User: The target is the DNA translocase FtsK from Sphingobium: MYEGHDGRPEPSRPAPAPTADDAERFTAALSLVVDHQNASTSWLQRQMRIGYNSAQRLIEELERKGVVGPPNHIGKRDVLISAGGQPAIAIATA

The starting antibody Fv, with heavy (HC) and light (LC) chains each numbered sequentially, is: VH: QVQLQQSGADLVRPGASVKLSCTASGFTLSNFFIHWVKQRPEQGLEWIGRIDPKSDYTKYAPKFQDKATLTADTSSNTAYLQLSSLTSEDTAVYYCGRGVLMISWGQGTTLTVSS VL: DIVMTQSQKLMSTSVGDRVSITCKASQIINNSLAWYQQKPGQSPKPLIYLATSRNTGVPDRFTGSGSGTDFTLTINNVQSDDLADYFCLQSHSEPFTFGAGTKLELK

This is the structural model for those sequences.
């Protein structure tokens, strides 16, 4: 019987070693985030058709590698790697 | 598994045009920029340009602005590089790559321009 | 355009040695640098992205280091299978530009 606490509903076990599929997911996530200059977890989830928790783990790994910044006070993250060209700059509204 | 499958080797005459293809499998082409690279033994690797297949927006290196045309067909999951007014200088291996970091490359297409 | 300079065109080494291949950018590119290995008749094989991150399947004897303008690919315990051309790519600004390459050969 797993504990009903929200933290861990199933027994803890070591994460599996990264596979080729895991590496592909990460490189796809990296390319998507940088190409589109979008670090939103929900956006990434929709682009990759994966679960929210999986998308969140990818975003956190991108942060560890310096691709995206930490979440600000509203949970948004900057993309720290340019797309190789001048991104469209959002015009601030008055 | 992610693959970029490029069209086979081609032998063409000077002055002609050629259209090289790069077909994605294991991912949706329109989600990623597709980059094209030219390789010659003595001149090394040169970036030709890239396309956003979703919007058809393209960027080219200045050297290729009048030589190359990048297109994409999202229904066939295929990107294309068209080269015009071929000369012997266009004899090269051409690669496609996925995403700005170019971690995934196609196998290359050898183009030979010969009389 | 950002010029990527690999000052060594050819390096001779022995199995078991440590080799360092350098790449210098003409302006700051932060960590937007990749290293590739290419053997004759083959497409480029990605080794390192983001200056230091090893691609899947690349042995840990390959190490990328540096940031800004000065970058190094280090091969520890060189193997005969490491005979190849090695080149860098900057993806900071379009047009993307490559180093001219460093050929690694065994003595």
């Amino acid at each position: 019987m797993y504990e009903g606490h929200d933290g861990r509903p199933e027994p803890s076990r070591p994460a599996p070693a990264p596979t080729a599929d895991d590496a592909e997911r990460f490189t796809a996530a990296l390319s998507l985030v940088v190409d589109h200059q979008n670090a939103s977890t929900s956006w990434l989830q929709r682009q990759m058709r994966i679960g929210y928790n999986s998308a969140q783990r990818l975003i956190e790994e991108l942060e560890r590698k310096g691709v995206v910044g930490p979440p600000n006070h509203i949970g948004k993250r900057d993309v720290l790697i340019s797309a190789g060209g001048q991104p469209a700059i959002a015009i601030a509204t008055a | 598994q992610v693959q970029l499958q490029q069209s086979g080797a081609d032998l063409v005459r000077p002055g002609a045009s050629v259209k090289l293809s790069c077909t994605a499998s294991g991912f949706t082409l329109s989600n990623f920029f597709i980059h094209w690279v030219k390789q010659r033994p003595e001149q090394g690797l040169e970036w030709i340009g890239r396309i956003d297949p979703k919007s058809d927006y393209t960027k080219y290196a200045p050297k290729f602005q009048d030589k190359a045309t990048l297109t994409a067909d999202t229904s066939s999951n295929t990107a294309y590089l068209q080269l015009s007014s071929l000369t012997s200088e266009d004899t090269a291996v051409y690669y496609c790559g996925r995403g700005v970091l170019m971690i995934s490359w196609g196998q290359g297409t050898t183009l030979t321009v010969s009389s | 355009d950002i010029v990527m300079t690999q000052s060594q065109k050819l390096m001779s080494t022995s199995v078991g040695d440590r080799v360092s291949i350098t790449c210098k950018a003409s302006q700051i590119i932060n960590n937007s640098l990749a290293w590739y290995q290419q053997k004759p008749g083959q497409s480029p094989k990605p080794l390192i992205y983001l200056a230091t991150s090893r691609n899947t399947g690349v042995p840990d004897r390959f190490t990328g280091s540096g940031s800004g303008t000065d970058f190094t690919l280090t091969i520890n315990n060189v193997q005969s299978d490491d005979l190849a051309d090695y080149f860098c790519l900057q993806s900071h600004s379009e047009p993307f530009t490559f180093g001219a390459g460093t050929k690694l050969e065994l003595k």

Expert: All structures and outcomes here are computed predictions about the interface, not measurements.

User: What does LC S53T in CDR-L2 do?

Expert: It makes no appreciable difference in silico, so serine stays. Serine hydrogen-bonds to target K65, whereas threonine only grazes it, suggesting that this bond contributes little.

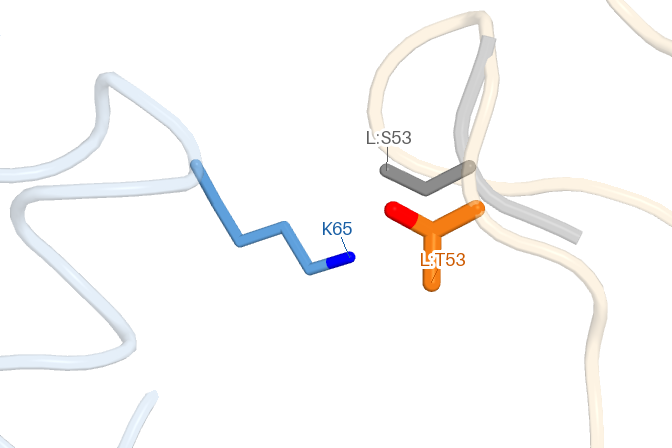
LC S53T beside target K65, with the old side chain gray, the new one orange and target residues blue. The close-ups each come from a single predicted structure, whose polar contacts are dashed; the text follows the consensus of the predictions, so the two can differ.

User: What about HC F33K in CDR-H1, with LC N31E/F96Y in CDR-L1 and CDR-L3?

Expert: The prediction is level with the start, and none is kept. HC K33 preserves phenylalanine's packing and backbone hydrogen bond with target D35. LC E31 loses faint contacts with target K65 and I81, while LC Y96 only brushes A83 and G84, where phenylalanine rested against G84.

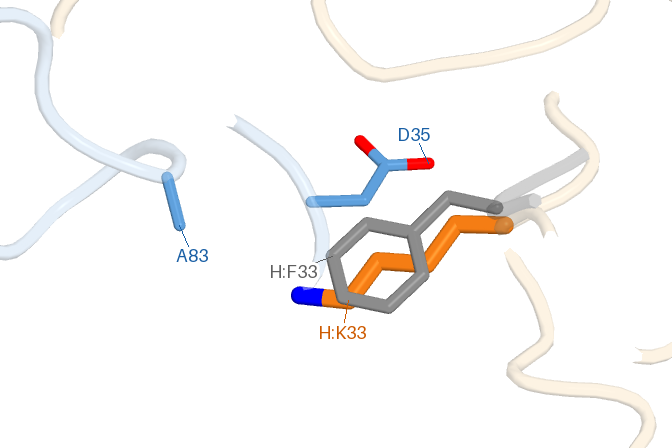
HC F33K with target D35 and A83.

User: And LC L50I/S93R, in CDR-L2 and CDR-L3?

Expert: This pair outperforms the start in silico and becomes the running best. LC 50 moves its hydrophobic contact from target L30 to I81, and LC R93 just reaches target G84. HC F33 and V100 add packing on target H36 and D35, respectively, while LC S53 loses its bond. Isoleucine's branching may suit the nonpolar I81, but neither mutation is tested alone.

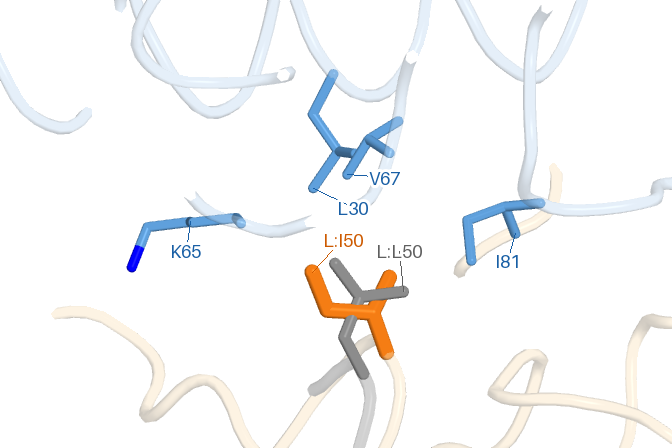
LC L50I among target L30, K65, V67 and I81.

User: How does HC V100K/I103F in CDR-H3 fare, together with LC S32I in CDR-L1?

Expert: It is a predicted loss and is dropped. The pose shifts, and HC K100 trades the backbone hydrogen bond to target D35 for contacts with I81 and the S82 backbone. HC F103 still meets target T27 and LC I32 settles against I81, but LC F96 leaves G84. Lysine's charge may sit poorly between the target's nonpolar V34 and I81, though the other mutations could contribute.

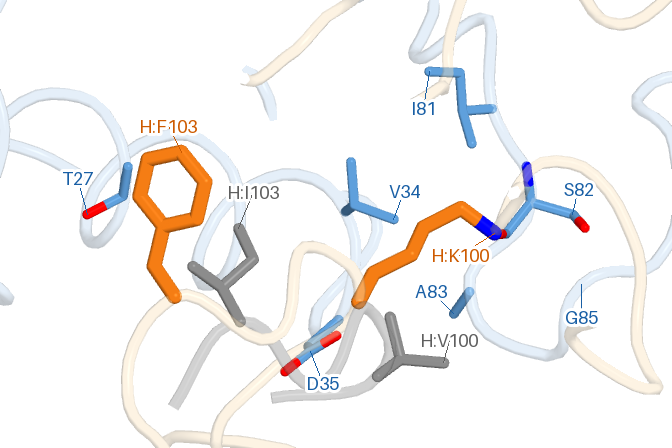
HC V100K/I103F near target T27, V34, D35, I81 and S82.

User: What happens with HC N31L in CDR-H1?

Expert: A predicted gain makes this the running best. The backbone hydrogen bond to target H36 survives, while asparagine's bond to the target Q47 backbone disappears, as does HC F33's packing on H36. These contacts do not explain the improvement.

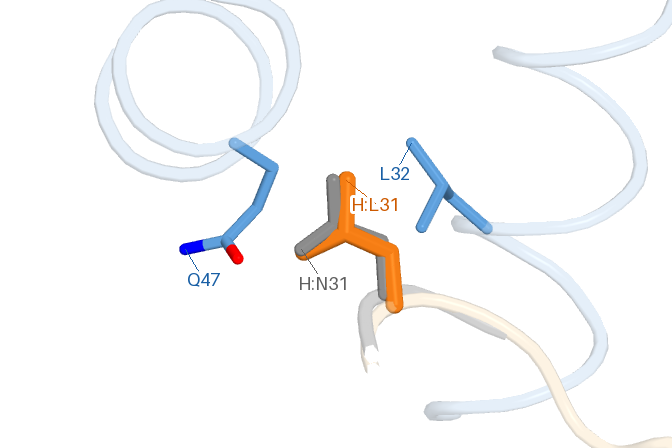
HC N31L with target L32 and Q47.

User: And HC V100A?

Expert: Alanine outperforms the running best in silico and is carried forward. It gives up valine's packing on target V34 and A83 but keeps the backbone bond to D35. HC L101 now reaches target V34, and LC S32 hydrogen-bonds to target S82. The smaller side chain may let its neighbours settle closer.

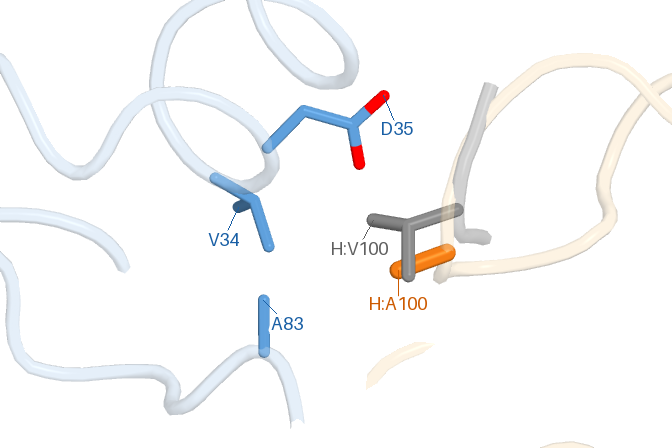
HC V100A beside target V34, D35 and A83.

User: The next step is HC R50T/R98G/I103V, across CDR-H2 and CDR-H3. What is predicted?

Expert: A large loss is predicted, so none stays. HC G98 cannot form arginine's salt bridge to target E24. The pose shifts, HC A100's backbone bond moves from target D35 to S31, and HC L101 leaves target L30 and V34. HC V103 retains target T27, and HC 50 has no lasting contact either way. The salt bridge may anchor the loop, but this step does not isolate it.

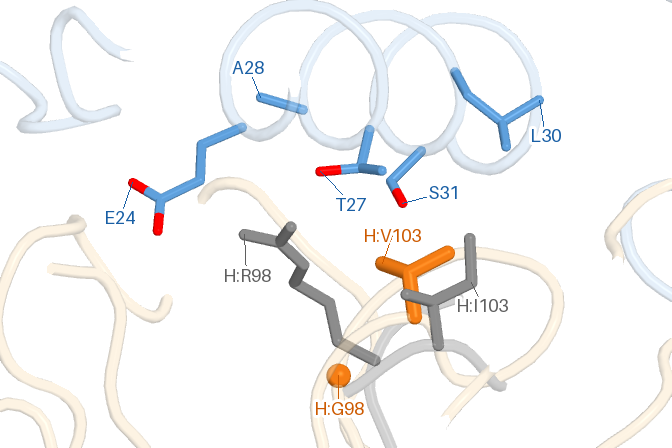
HC R98G/I103V with target E24, T27, A28, L30 and S31.

User: What about HC G99R in CDR-H3 with LC N31Y?

Expert: The pair underperforms in silico and is set aside. HC R99 lies against target S31, but HC A100 loses its D35 bond, HC L101 its L30 contact and LC S32 its S82 bond. LC E94 gains a backbone bond to target G84, and LC 31 still only skims I81. Glycine's size or flexibility may help position CDR-H3.

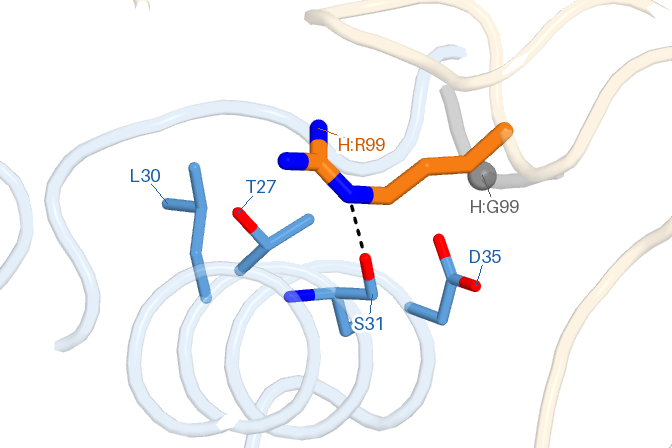
HC G99R near target T27, L30, S31 and D35.

User: How does LC H92Y in CDR-L3 compare?

Expert: It roughly ties in silico, so histidine stays. Tyrosine still packs against target S82 and extends the backbone bonding from G84 to G85, but both LC 92 and LC S32 lose hydrogen bonds to S82. These changes may cancel.

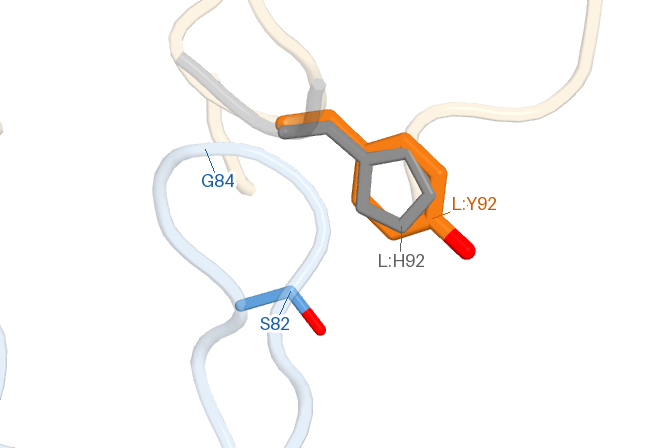
LC H92Y with target S82 and G84.

User: And LC S32R?

Expert: That brings a predicted loss, and serine remains. Arginine lies along target I81 and bonds to the S82 and A83 backbone. However, LC S91 and H92 lose their backbone bonds to target G84, and LC H92 its bond to S82. The long, charged side chain may displace CDR-L3 from this target loop.

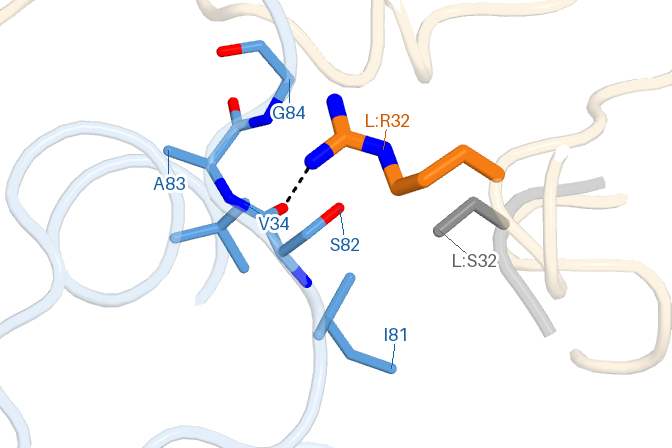
LC S32R among target V34, I81, S82, A83 and G84.

User: What does the framework mutation LC Y49W do?

Expert: It underperforms in silico and is not kept. Tryptophan adds target F26 to the existing L30 contact, and HC A100 reaches target A83, but HC L101 leaves V34 and LC S32 loses its S82 bond. The larger ring may disturb the surrounding fit.

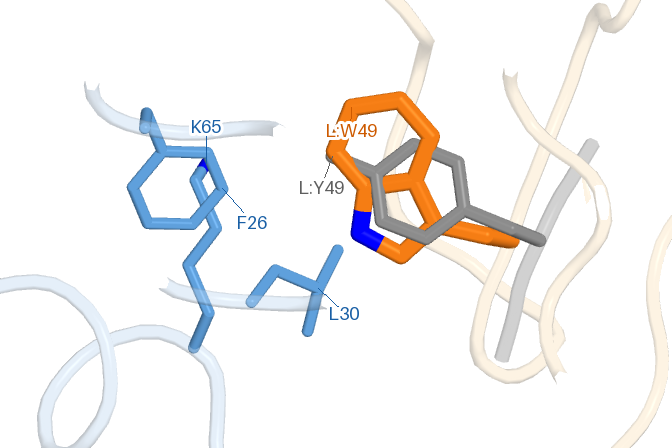
LC Y49W beside target F26, L30 and K65.

User: What about HC D52L/S55R in CDR-H2, combined with LC H92Y?

Expert: Together they give a predicted gain and form the new running best. Neither HC position had a stable contact before. Now HC L52 rests on target H36, while HC R55 hydrogen-bonds to H36 and packs against it, A90 and I91. HC R50 and A100 engage target A83, and HC I103 reaches L30. LC Y92 bonds to target S82 through its backbone, while LC 91 and 92 lose their G84 bonds. Since LC H92Y alone is neutral, the CDR-H2 pair probably drives the gain by extending the interface.

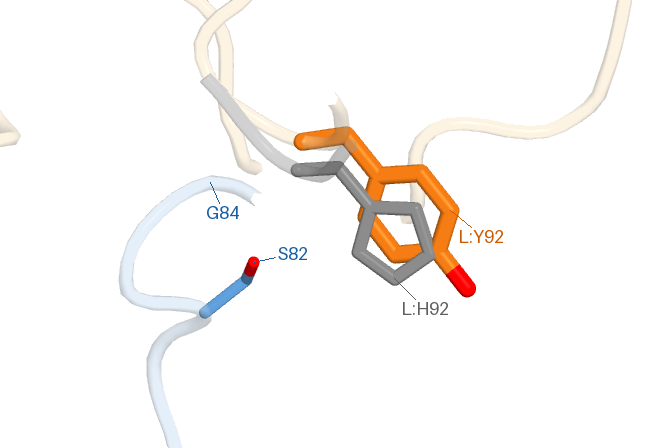
LC H92Y beside target S82 and G84.

User: And HC F32L/Y57F, in CDR-H1 and CDR-H2, with LC Y92G?

Expert: This underperforms by a wide margin in silico and is discarded. HC L32 keeps target S31 and L32 but misses A28, and HC V2, A100 and L101 lose target E24, A83 and V34, respectively. HC 57 stays out of contact, and LC G92 retains the backbone bond to target S82. Removing the aromatic ring from the target helix is a plausible cause, though it is not isolated.

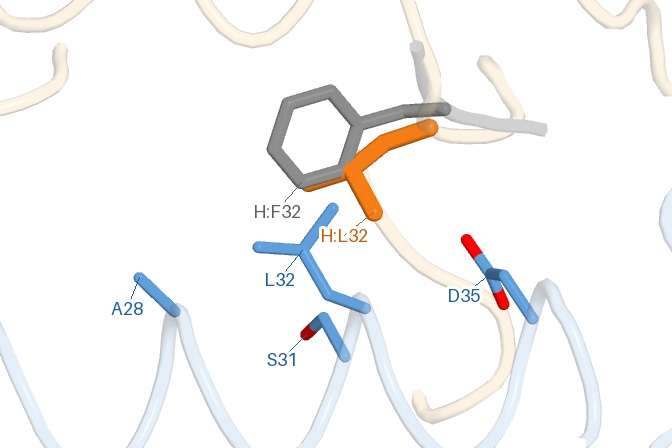
HC F32L with target A28, S31, L32 and D35.

User: How does HC L52Q/R55G fare?

Expert: The result is a predicted loss, so the running best stands. Glutamine only grazes target H36, and glycine gives up all of arginine's contacts. HC R50 and A100 also leave target A83. New LC bonds to target S82 and G84 apparently do not compensate, supporting the value of the H36 patch.

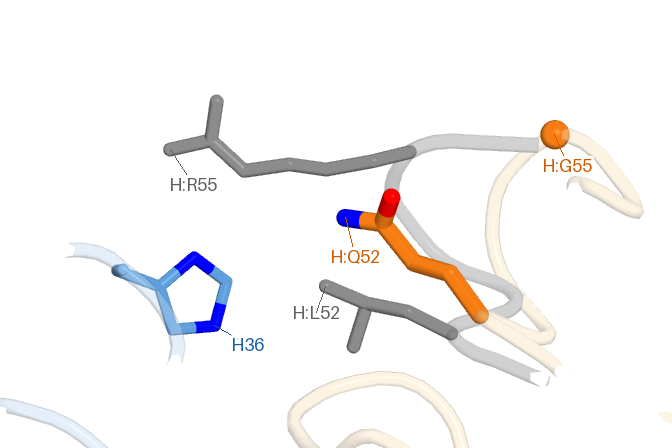
HC L52Q/R55G at target H36, with the old binder overlaid on the new pose.

User: What about LC S32Q?

Expert: The prediction is essentially unchanged, and serine stays. Glutamine packs against target I81 and S82 and bonds to the S82 backbone, where serine now barely reaches. HC L101 loses target V34, perhaps offsetting this.

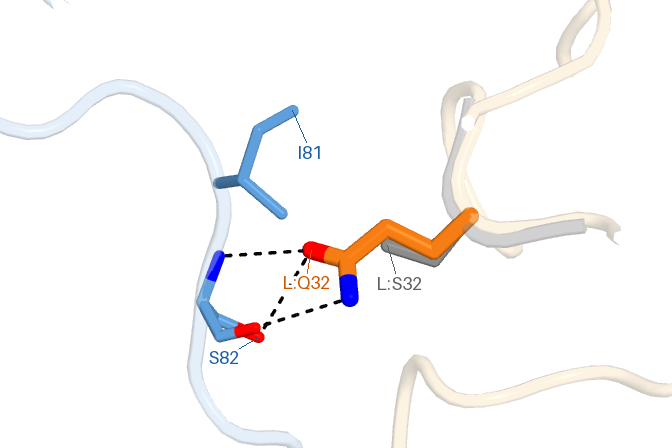
LC S32Q with target I81 and S82.

User: And HC R98H?

Expert: Histidine underperforms in silico, so arginine is retained. The salt bridge to target E24 vanishes, and HC L101 and I103 lose target V34 and L30, respectively. Shorter and mostly uncharged, histidine probably lacks both the reach and the charge this position needs.

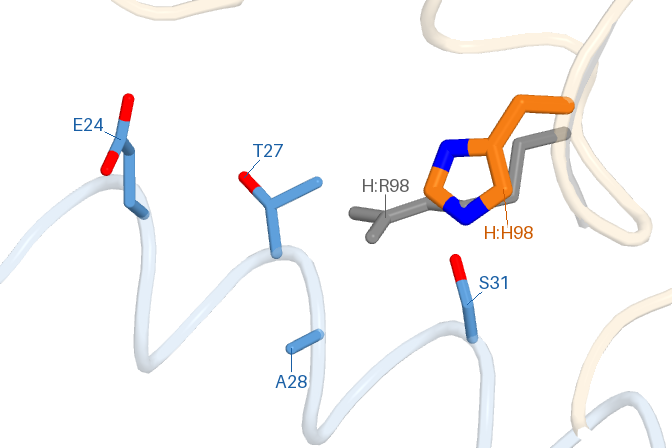
HC R98H near target E24, T27, A28 and S31.

User: What does LC I50M do?

Expert: It comes out about even in silico and is not adopted. Methionine keeps target I81 and adds V67, but HC L101 loses target V34 and HC I103 loses L30, possibly an equal trade of hydrophobic contacts.

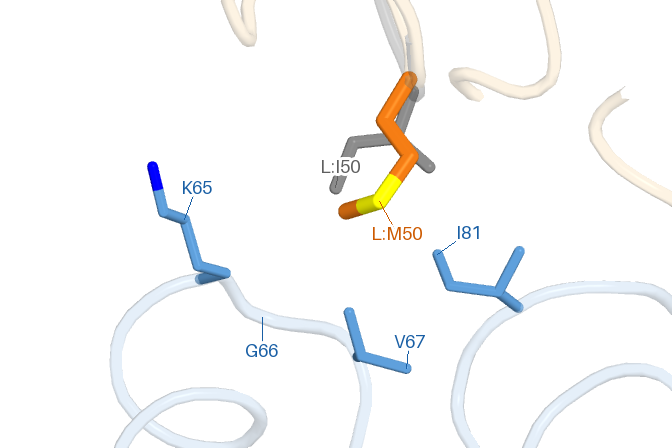
LC I50M among target K65, G66, V67 and I81.

User: Which design is best overall?

Expert: The one carrying HC N31L/D52L/S55R/V100A and LC L50I/H92Y/S93R far outperforms the start in silico, with a confidently predicted interface: VH: QVQLQQSGADLVRPGASVKLSCTASGFTLSLFFIHWVKQRPEQGLEWIGRILPKRDYTKYAPKFQDKATLTADTSSNTAYLQLSSLTSEDTAVYYCGRGALMISWGQGTTLTVSS VL: DIVMTQSQKLMSTSVGDRVSITCKASQIINNSLAWYQQKPGQSPKPLIYIATSRNTGVPDRFTGSGSGTDFTLTINNVQSDDLADYFCLQSYREPFTFGAGTKLELK

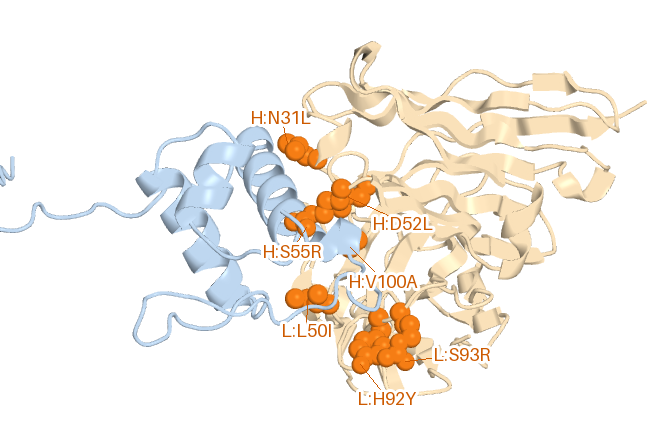
The final complex, with the target pale blue, the binder pale orange and side chains that differ from the start as orange spheres.

User: What does this target want from a binder?

Expert: Along the target helix, the predictions favor arginine at HC 98 for E24, an aromatic HC 32 against A28, S31 and L32, and hydrophobic HC 101, HC 103 and LC 49 covering T27, L30 and V34. They favor small residues at HC 99 and 100, with the HC 31, 33 and 100 backbones bonding to target D35 and H36. Leucine is preferred to asparagine at HC 31, and HC L52 with R55 extends coverage over target H36, A90 and I91.

At the target's I81 to G84 loop, they favor isoleucine or methionine at LC 50, backbone bonds from LC 92 and 94, and a ring at LC 96. They disfavor removing the salt bridge, crowding HC 99 or 100 with long cationic side chains, arginine at LC 32 and tryptophan at LC 49. Added bulk often makes a new contact at the expense of existing ones.